# Reshaping a minibinder for the hydroxylase Bphyt_7102

The target is the Fe2OG dioxygenase domain of the PKHD-type hydroxylase Bphyt_7102 from Paraburkholderia phytofirmans: QVYPPLFNRYEGGMQFGSHVDGAVRVLPNGVKLRTDVSVTLFISDPADYDGGELVIEDTYGVQQVKLPAGDMIVYPATSLHQVTPVTRGARIASFFWVQS

The starting binder has 86 residues: MSESSRNLWIIKRFRKGDKTAVRILYIVKDLVFNLFPNPEIQKEFIEIIEEVENLVETGSDRERLLTIKISKDRITYRIEDVEDLQ

Modelled complex:
Amino acid sequence: QVYPPLFNRYEGGMQFGSHVDGAVRVLPNGVKLRTDVSVTLFISDPADYDGGELVIEDTYGVQQVKLPAGDMIVYPATSLHQVTPVTRGARIASFFWVQS
Amino acid sequence: MSESSRNLWIIKRFRKGDKTAVRILYIVKDLVFNLFPNPEIQKEFIEIIEEVENLVETGSDRERLLTIKISKDRITYRIEDVEDLQ
């Protein structure tokens, strides 16, 4: 099951600091939804912005990801991650969660 | 205006004993099967999970990097020892 996607736009030095997404969400009707997998869809062309790397911390290391427009990356919802400052152009991406 | 080929990437570091990496891959399997109905891709994805599972269970205790790229028509992957990457 896919949780409804969110969209964001970063520009002018905007960033998103390191965080983990919530592991369990409670829907308005009281049903608990476990978020197991996070997905980021890259919408902006990487040539159109500077910075804005998705940085995903794994137990054993860090992965820095800046993918072509239209590509997606899947990572554990429990991973610490961030978006580095966007210092030129604008980064548009969508992210959403997948429950097992 | 042509639609660019959409790719799904999975990039995961792991080493011997990392049962969480295996669990994540099995959860991701459902997404992969839904997005990529091609049975050959689905079969190969399972084989990749099994290779990772074997390395987690019985492989040498080396840190490894799994990279999977899945497109409409094919799946490619590699497993690299991290010390070989710099």

The binder's first strand pairs with the target's strand at M72 and V74, then runs toward target D58 and Y60. Its first helix lies over target D36, V37 and V98. Every structure and outcome here is a computed estimate, with nothing measured.

## F14->H and V28->Q

Does binding go up, go down or stay flat? Far down, by prediction, with no reliable placement on the target. Strand residue F14 only grazes target Y60, but helix residue V28 rests against target V37 and V74. Polar glutamine plausibly suits that greasy patch poorly, though neither replacement is tested alone.

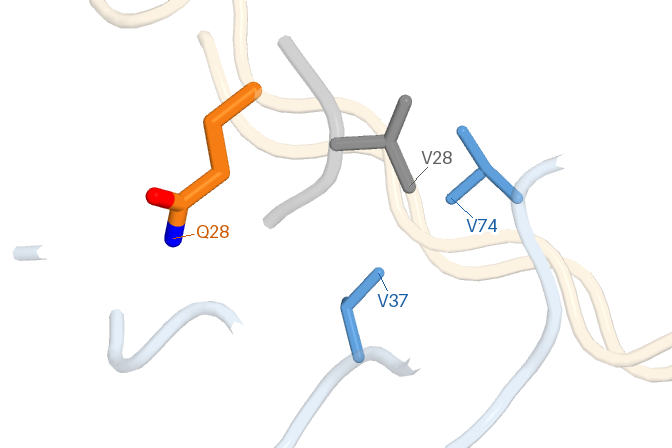
V28->Q, overlaid on the earlier pose near target V37 and V74, with the old side chain gray, the new orange and target residues blue. These views use one predicted model apiece and draw its polar contacts as dashes; only those that persist from model to model count as bonds in the text.

## L8->H, R13->E, F14->Y and L65->R

Is this variant likely to gain or lose affinity? Likely to lose a great deal, and its docking is uncertain. Histidine replaces a leucine covering target M72 and V74, while glutamate brings negative charge near target D58. Either could hurt. F14 and L65 have only glancing contacts to lose.

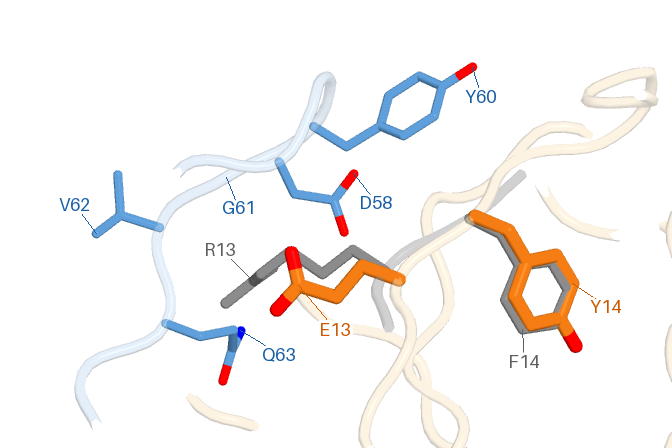
R13->E and F14->Y, overlaid on the earlier pose near target D58, Y60 and Q63.

## L8->M and R13->F

Would ordering this give a better binder? Yes, the prediction says, and it becomes the running best. M8 keeps leucine's contacts with target M72 and V74. F13 gives up arginine's backbone hydrogen bond to target D58 but spreads across D58, Y60, G61, V62 and Q63, suggesting this surface suits a flat ring. Binder I11 also gains a backbone bond to target V74.

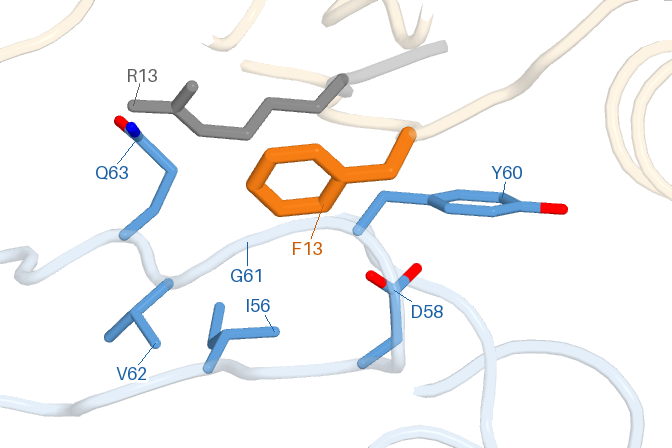
R13->F beside target D58, Y60, G61, V62 and Q63.

## M8->F and I24->R

What happens to affinity? Predicted affinity falls sharply, leaving no dependable pose. Phenylalanine is stiffer than the methionine lying on target M72 and V74. Helix residue I24 touches target D36, so arginine might seem a natural partner, but it may be too long for the space.

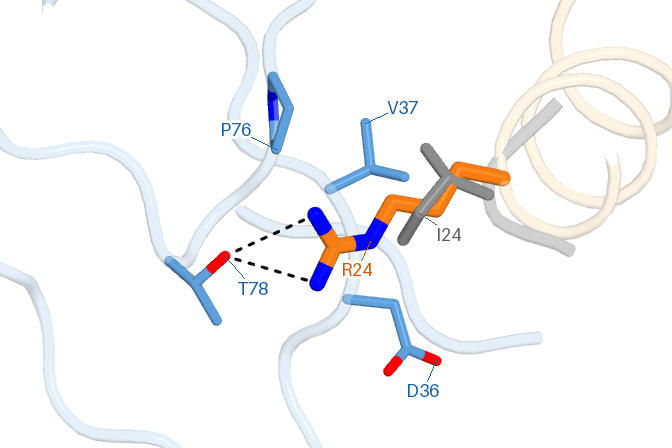
I24->R near target D36, V37 and P76.

## E3->L, I11->L and I24->N

Is binding enhanced? No, it is predicted to be greatly diminished, and the binder finds no convincing position. Loop residue E3 has no lasting contact, while I11 nestles against target I56, Q63, I73 and Y75. This is another loss with a polar residue at 24, hinting that the position needs its hydrophobic side chain.

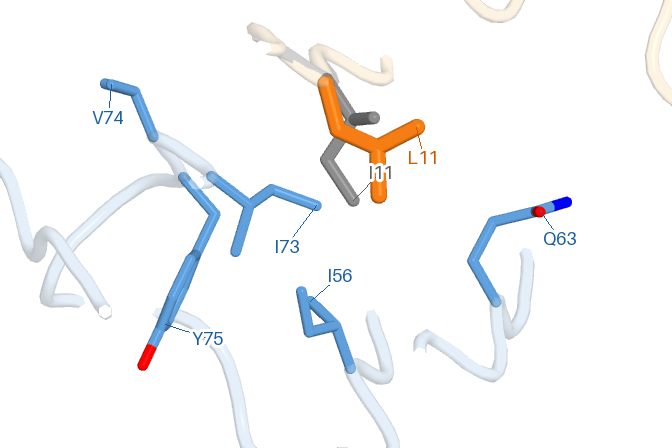
I11->L near target I56, Q63, I73 and Y75.

## I11->L, K12->L, I27->T and E40->D

How does recognition of the target change? It improves in the model, and this becomes the running best. L11 keeps the backbone bond to target V74, so leucine is tolerable here. L12 touches target P76, as lysine does. The smaller T27 trades target D36 for V98, and D40 stays off the interface. No single replacement can claim the gain.

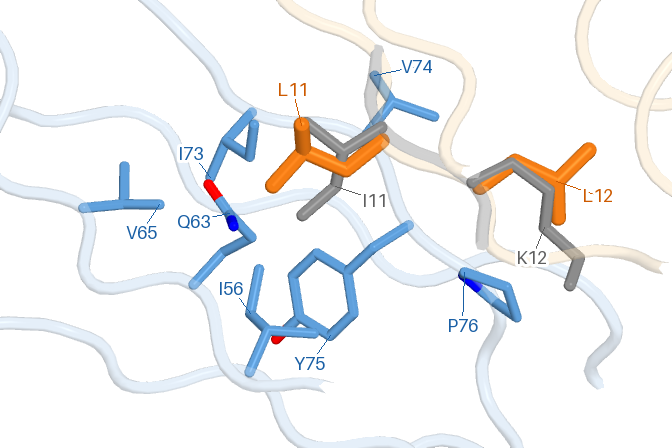
I11->L and K12->L near target Q63, I73, V74 and P76.

## R15->H and L35->V

Up, down or flat? Predicted binding is flat, so the running best stands. In the loop, H15 reproduces arginine's hydrogen bond and contact with target Y60. On the helix, the shorter V35 no longer reaches target M72, at no apparent net cost.

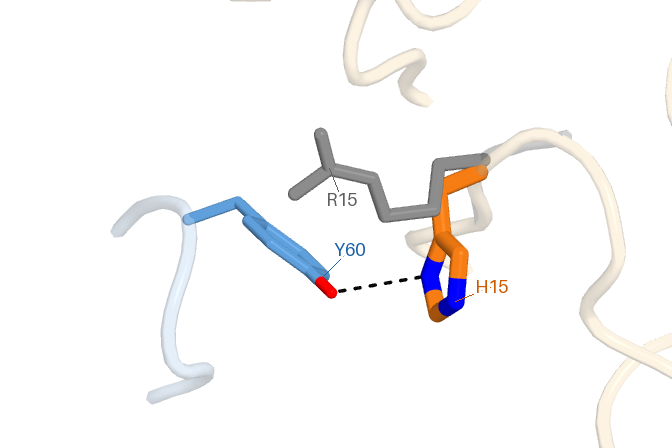
R15->H beside target Y60.

## S5->P and D30->K

Should we expect a gain or a loss of affinity? A predicted gain, and both replacements carry forward. Neither old residue holds the target steadily. Now the loop's P5 leans on target M72, and the helix's K30 donates hydrogen bonds to the backbone of target Q99 and S100, which aspartate is ill equipped to do. Binder T27 also picks up a hydrogen bond to target D36.

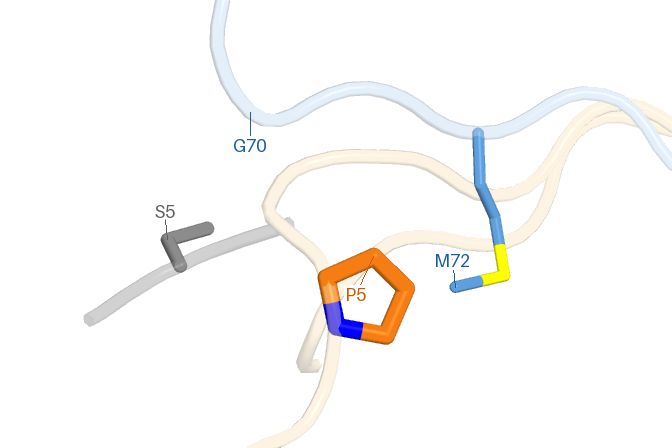
S5->P near target G70 and M72, with the old binder overlaid on the new pose.

## F13->Y and V82->Y

Is this a better binder to order? No, it is predicted to be equivalent and is set aside. Y13 keeps a ring against target D58 and G61 and hydrogen-bonds to Q63, but lets go of Y60. Binder position 82, in a loop, also loses target Y60. The changes may simply offset each other.

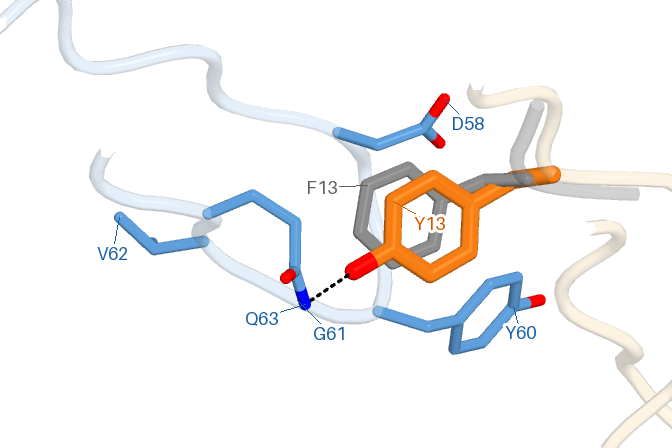
F13->Y near target D58, Y60, G61 and Q63.

## P5->A, W9->Y, F13->R and K30->P

What is the effect on affinity? Computed affinity decreases. A5 still touches target M72, and Y9 preserves the strand pairing but lacks tryptophan's hydrogen bond to target D71. R13 exchanges broad ring contact for a salt bridge with target D58. P30 loses lysine's hydrogen bonds and may also distort the helix.

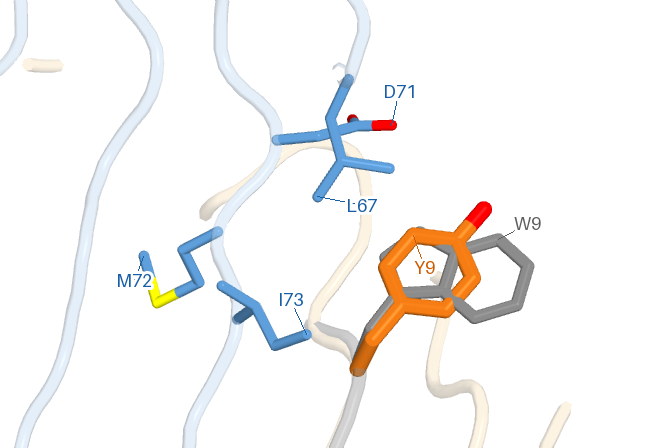
W9->Y near target L67, D71, M72 and I73.

## P5->Y, R15->W, D18->W and K30->Y

Does this variant enhance binding? No, predicted binding is diminished. Y5 maintains contact with target M72, but neither loop tryptophan settles against target Y60, and Y30 forfeits the bonds to target Q99 and S100. Aromatic bulk seems to offer little unless it finds a surface to lie on.

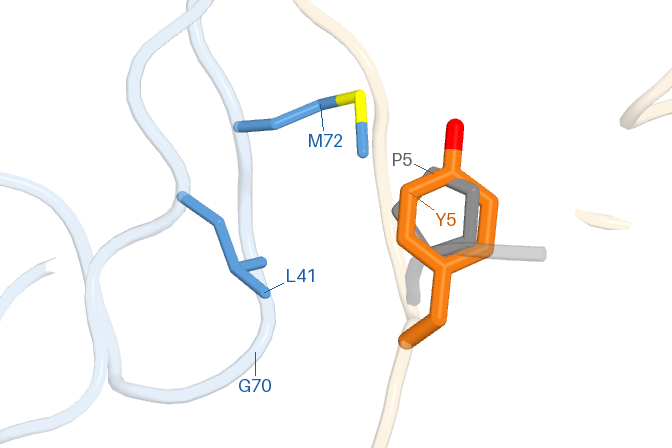
P5->Y near target L41, G70 and M72.

## N7->R and W9->Y

How is recognition altered? In the model it is essentially unchanged, and the running best stays. R7 replaces asparagine's side-chain hydrogen bond to target D71 with a salt bridge. Y9 loses its own bond to D71 and its contact with target I73. Both retain their backbone pairing, which may explain the tolerance.

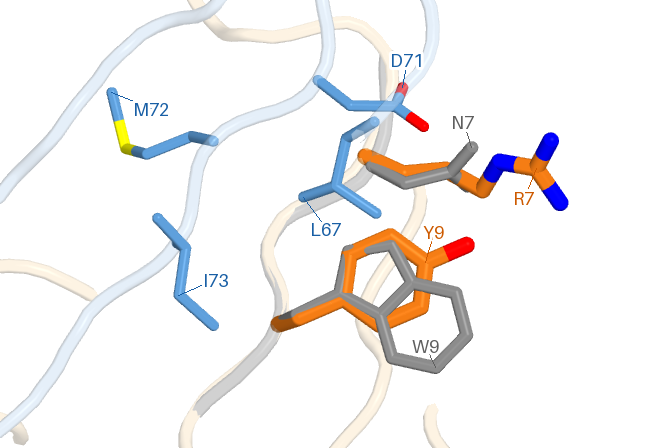
N7->R and W9->Y near target L67, D71, M72 and I73.

## M1->Q, S2->L and L65->K

Is binding up, down or flat? Up, by prediction, giving a new running best. The binder's first two residues make no lasting target contact before or after. On its second strand, K65 turns a simple contact with target Q63 into a hydrogen bond. That polar match is a plausible contributor, though it is not tested separately.

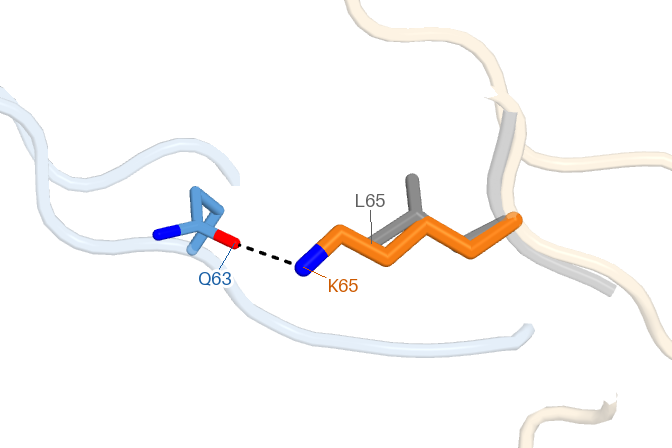
L65->K beside target Q63.

## P5->A, T27->I and E63->R

Is affinity likely to rise or fall? It is predicted to fall. A5 now merely brushes target G70 and M72. I27, lacking a hydroxyl, cannot hydrogen-bond to target D36, and it also loses V98. The loop's R63 touches target Y60 just as glutamate does, so the first two replacements look more suspect.

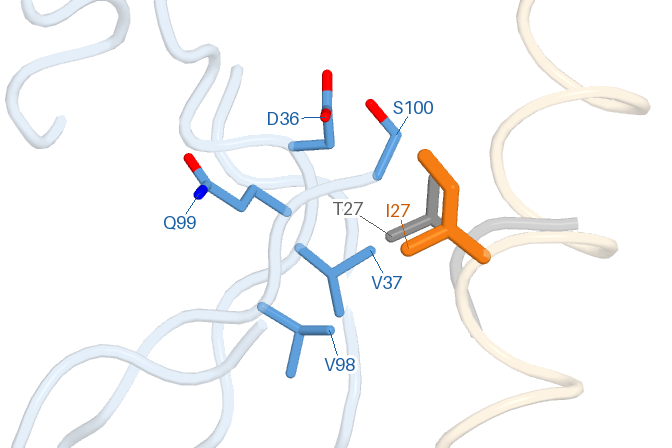
T27->I near target D36, V37, V98 and S100.

## T27->I and K30->D

Would this order improve on the running best? No, the model expects a worse binder. Both helix positions return to their starting residues, removing hydrogen bonds to target D36, Q1, Q99 and S100. These polar attachments apparently matter, though their shares cannot be separated.

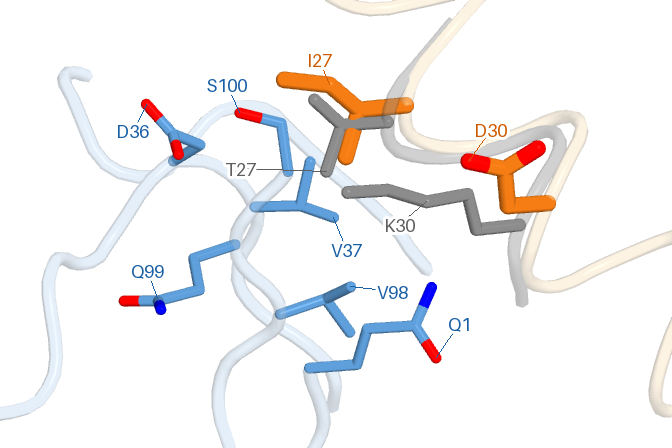
T27->I and K30->D near target Q1, D36, Q99 and S100.

## M8->F, F13->G and E63->K

How does affinity respond? Predicted affinity decreases. F8 still covers target M72 and V74, which points suspicion at I24->R for the earlier collapse. K63 adds a hydrogen bond to the backbone of target T59. Glycine, however, strips away the ring lying across target D58, Y60 and G61 and may loosen the strand, making it the likeliest cause.

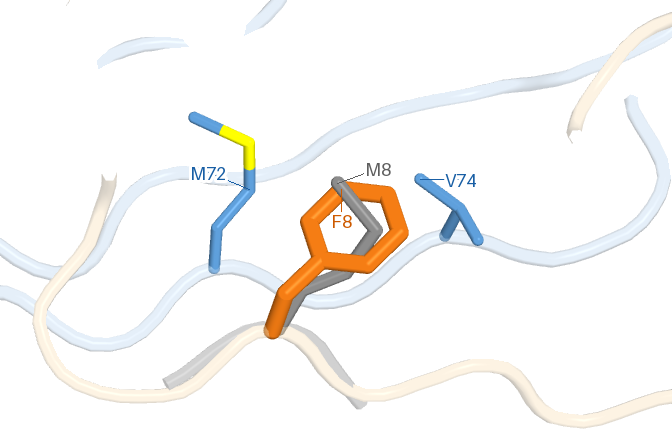
M8->F beside target M72 and V74.

## F13->R and K30->D

Is binding enhanced here? No, it is diminished in the prediction. R13 forms a salt bridge with target D58 but leaves Y60 and G61, while D30 loses all of lysine's target contacts. The new charge pair does not appear to cover those losses.

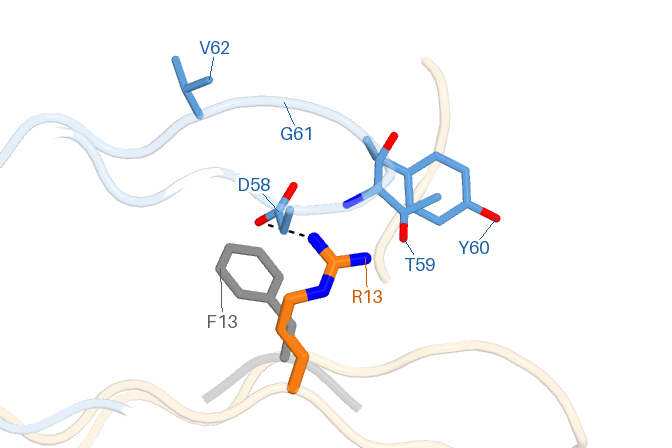
F13->R near target D58, T59, Y60 and G61.

## The best design

The best design overall is the one that added M1->Q, S2->L and L65->K. It also carries S5->P, L8->M, I11->L, K12->L, R13->F, I27->T, D30->K and E40->D. It has a confidently modelled interface and is predicted to bind far better than the start.

Its sequence is: QLESPRNMWILLFFRKGDKTAVRILYTVKKLVFNLFPNPDIQKEFIEIIEEVENLVETGSDRERKLTIKISKDRITYRIEDVEDLQ

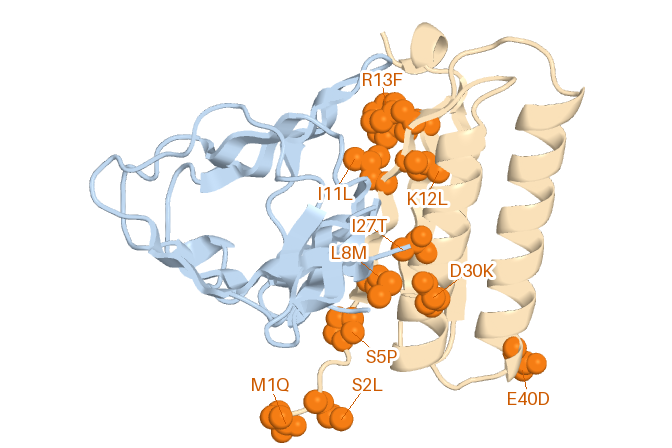
The final complex, with the target pale blue, the binder pale orange and side chains that differ from the start as orange spheres.

## What this target wants

The predictions favor a binder strand, around positions 7 to 11, that pairs backbone to backbone with target M72 and V74. Hydrophobic side chains at 8 and 11 and an aromatic one at 9 fill out this seam. Proline at 5 adds contact with target M72, and phenylalanine or tyrosine at 13 lies over target D58 and G61.

On the helix, they favor hydrophobic residues at 24 and 28, threonine at 27 for target D36, and lysine at 30 for the backbone of target Q99 and S100. Lysine at binder position 65 supplies a hydrogen bond to target Q63.

They argue against polar residues at 8, 24 or 28, trading the ring at 13 for glycine or a charge, and giving up K30. Each warning comes from variants with several replacements, so it remains an inference.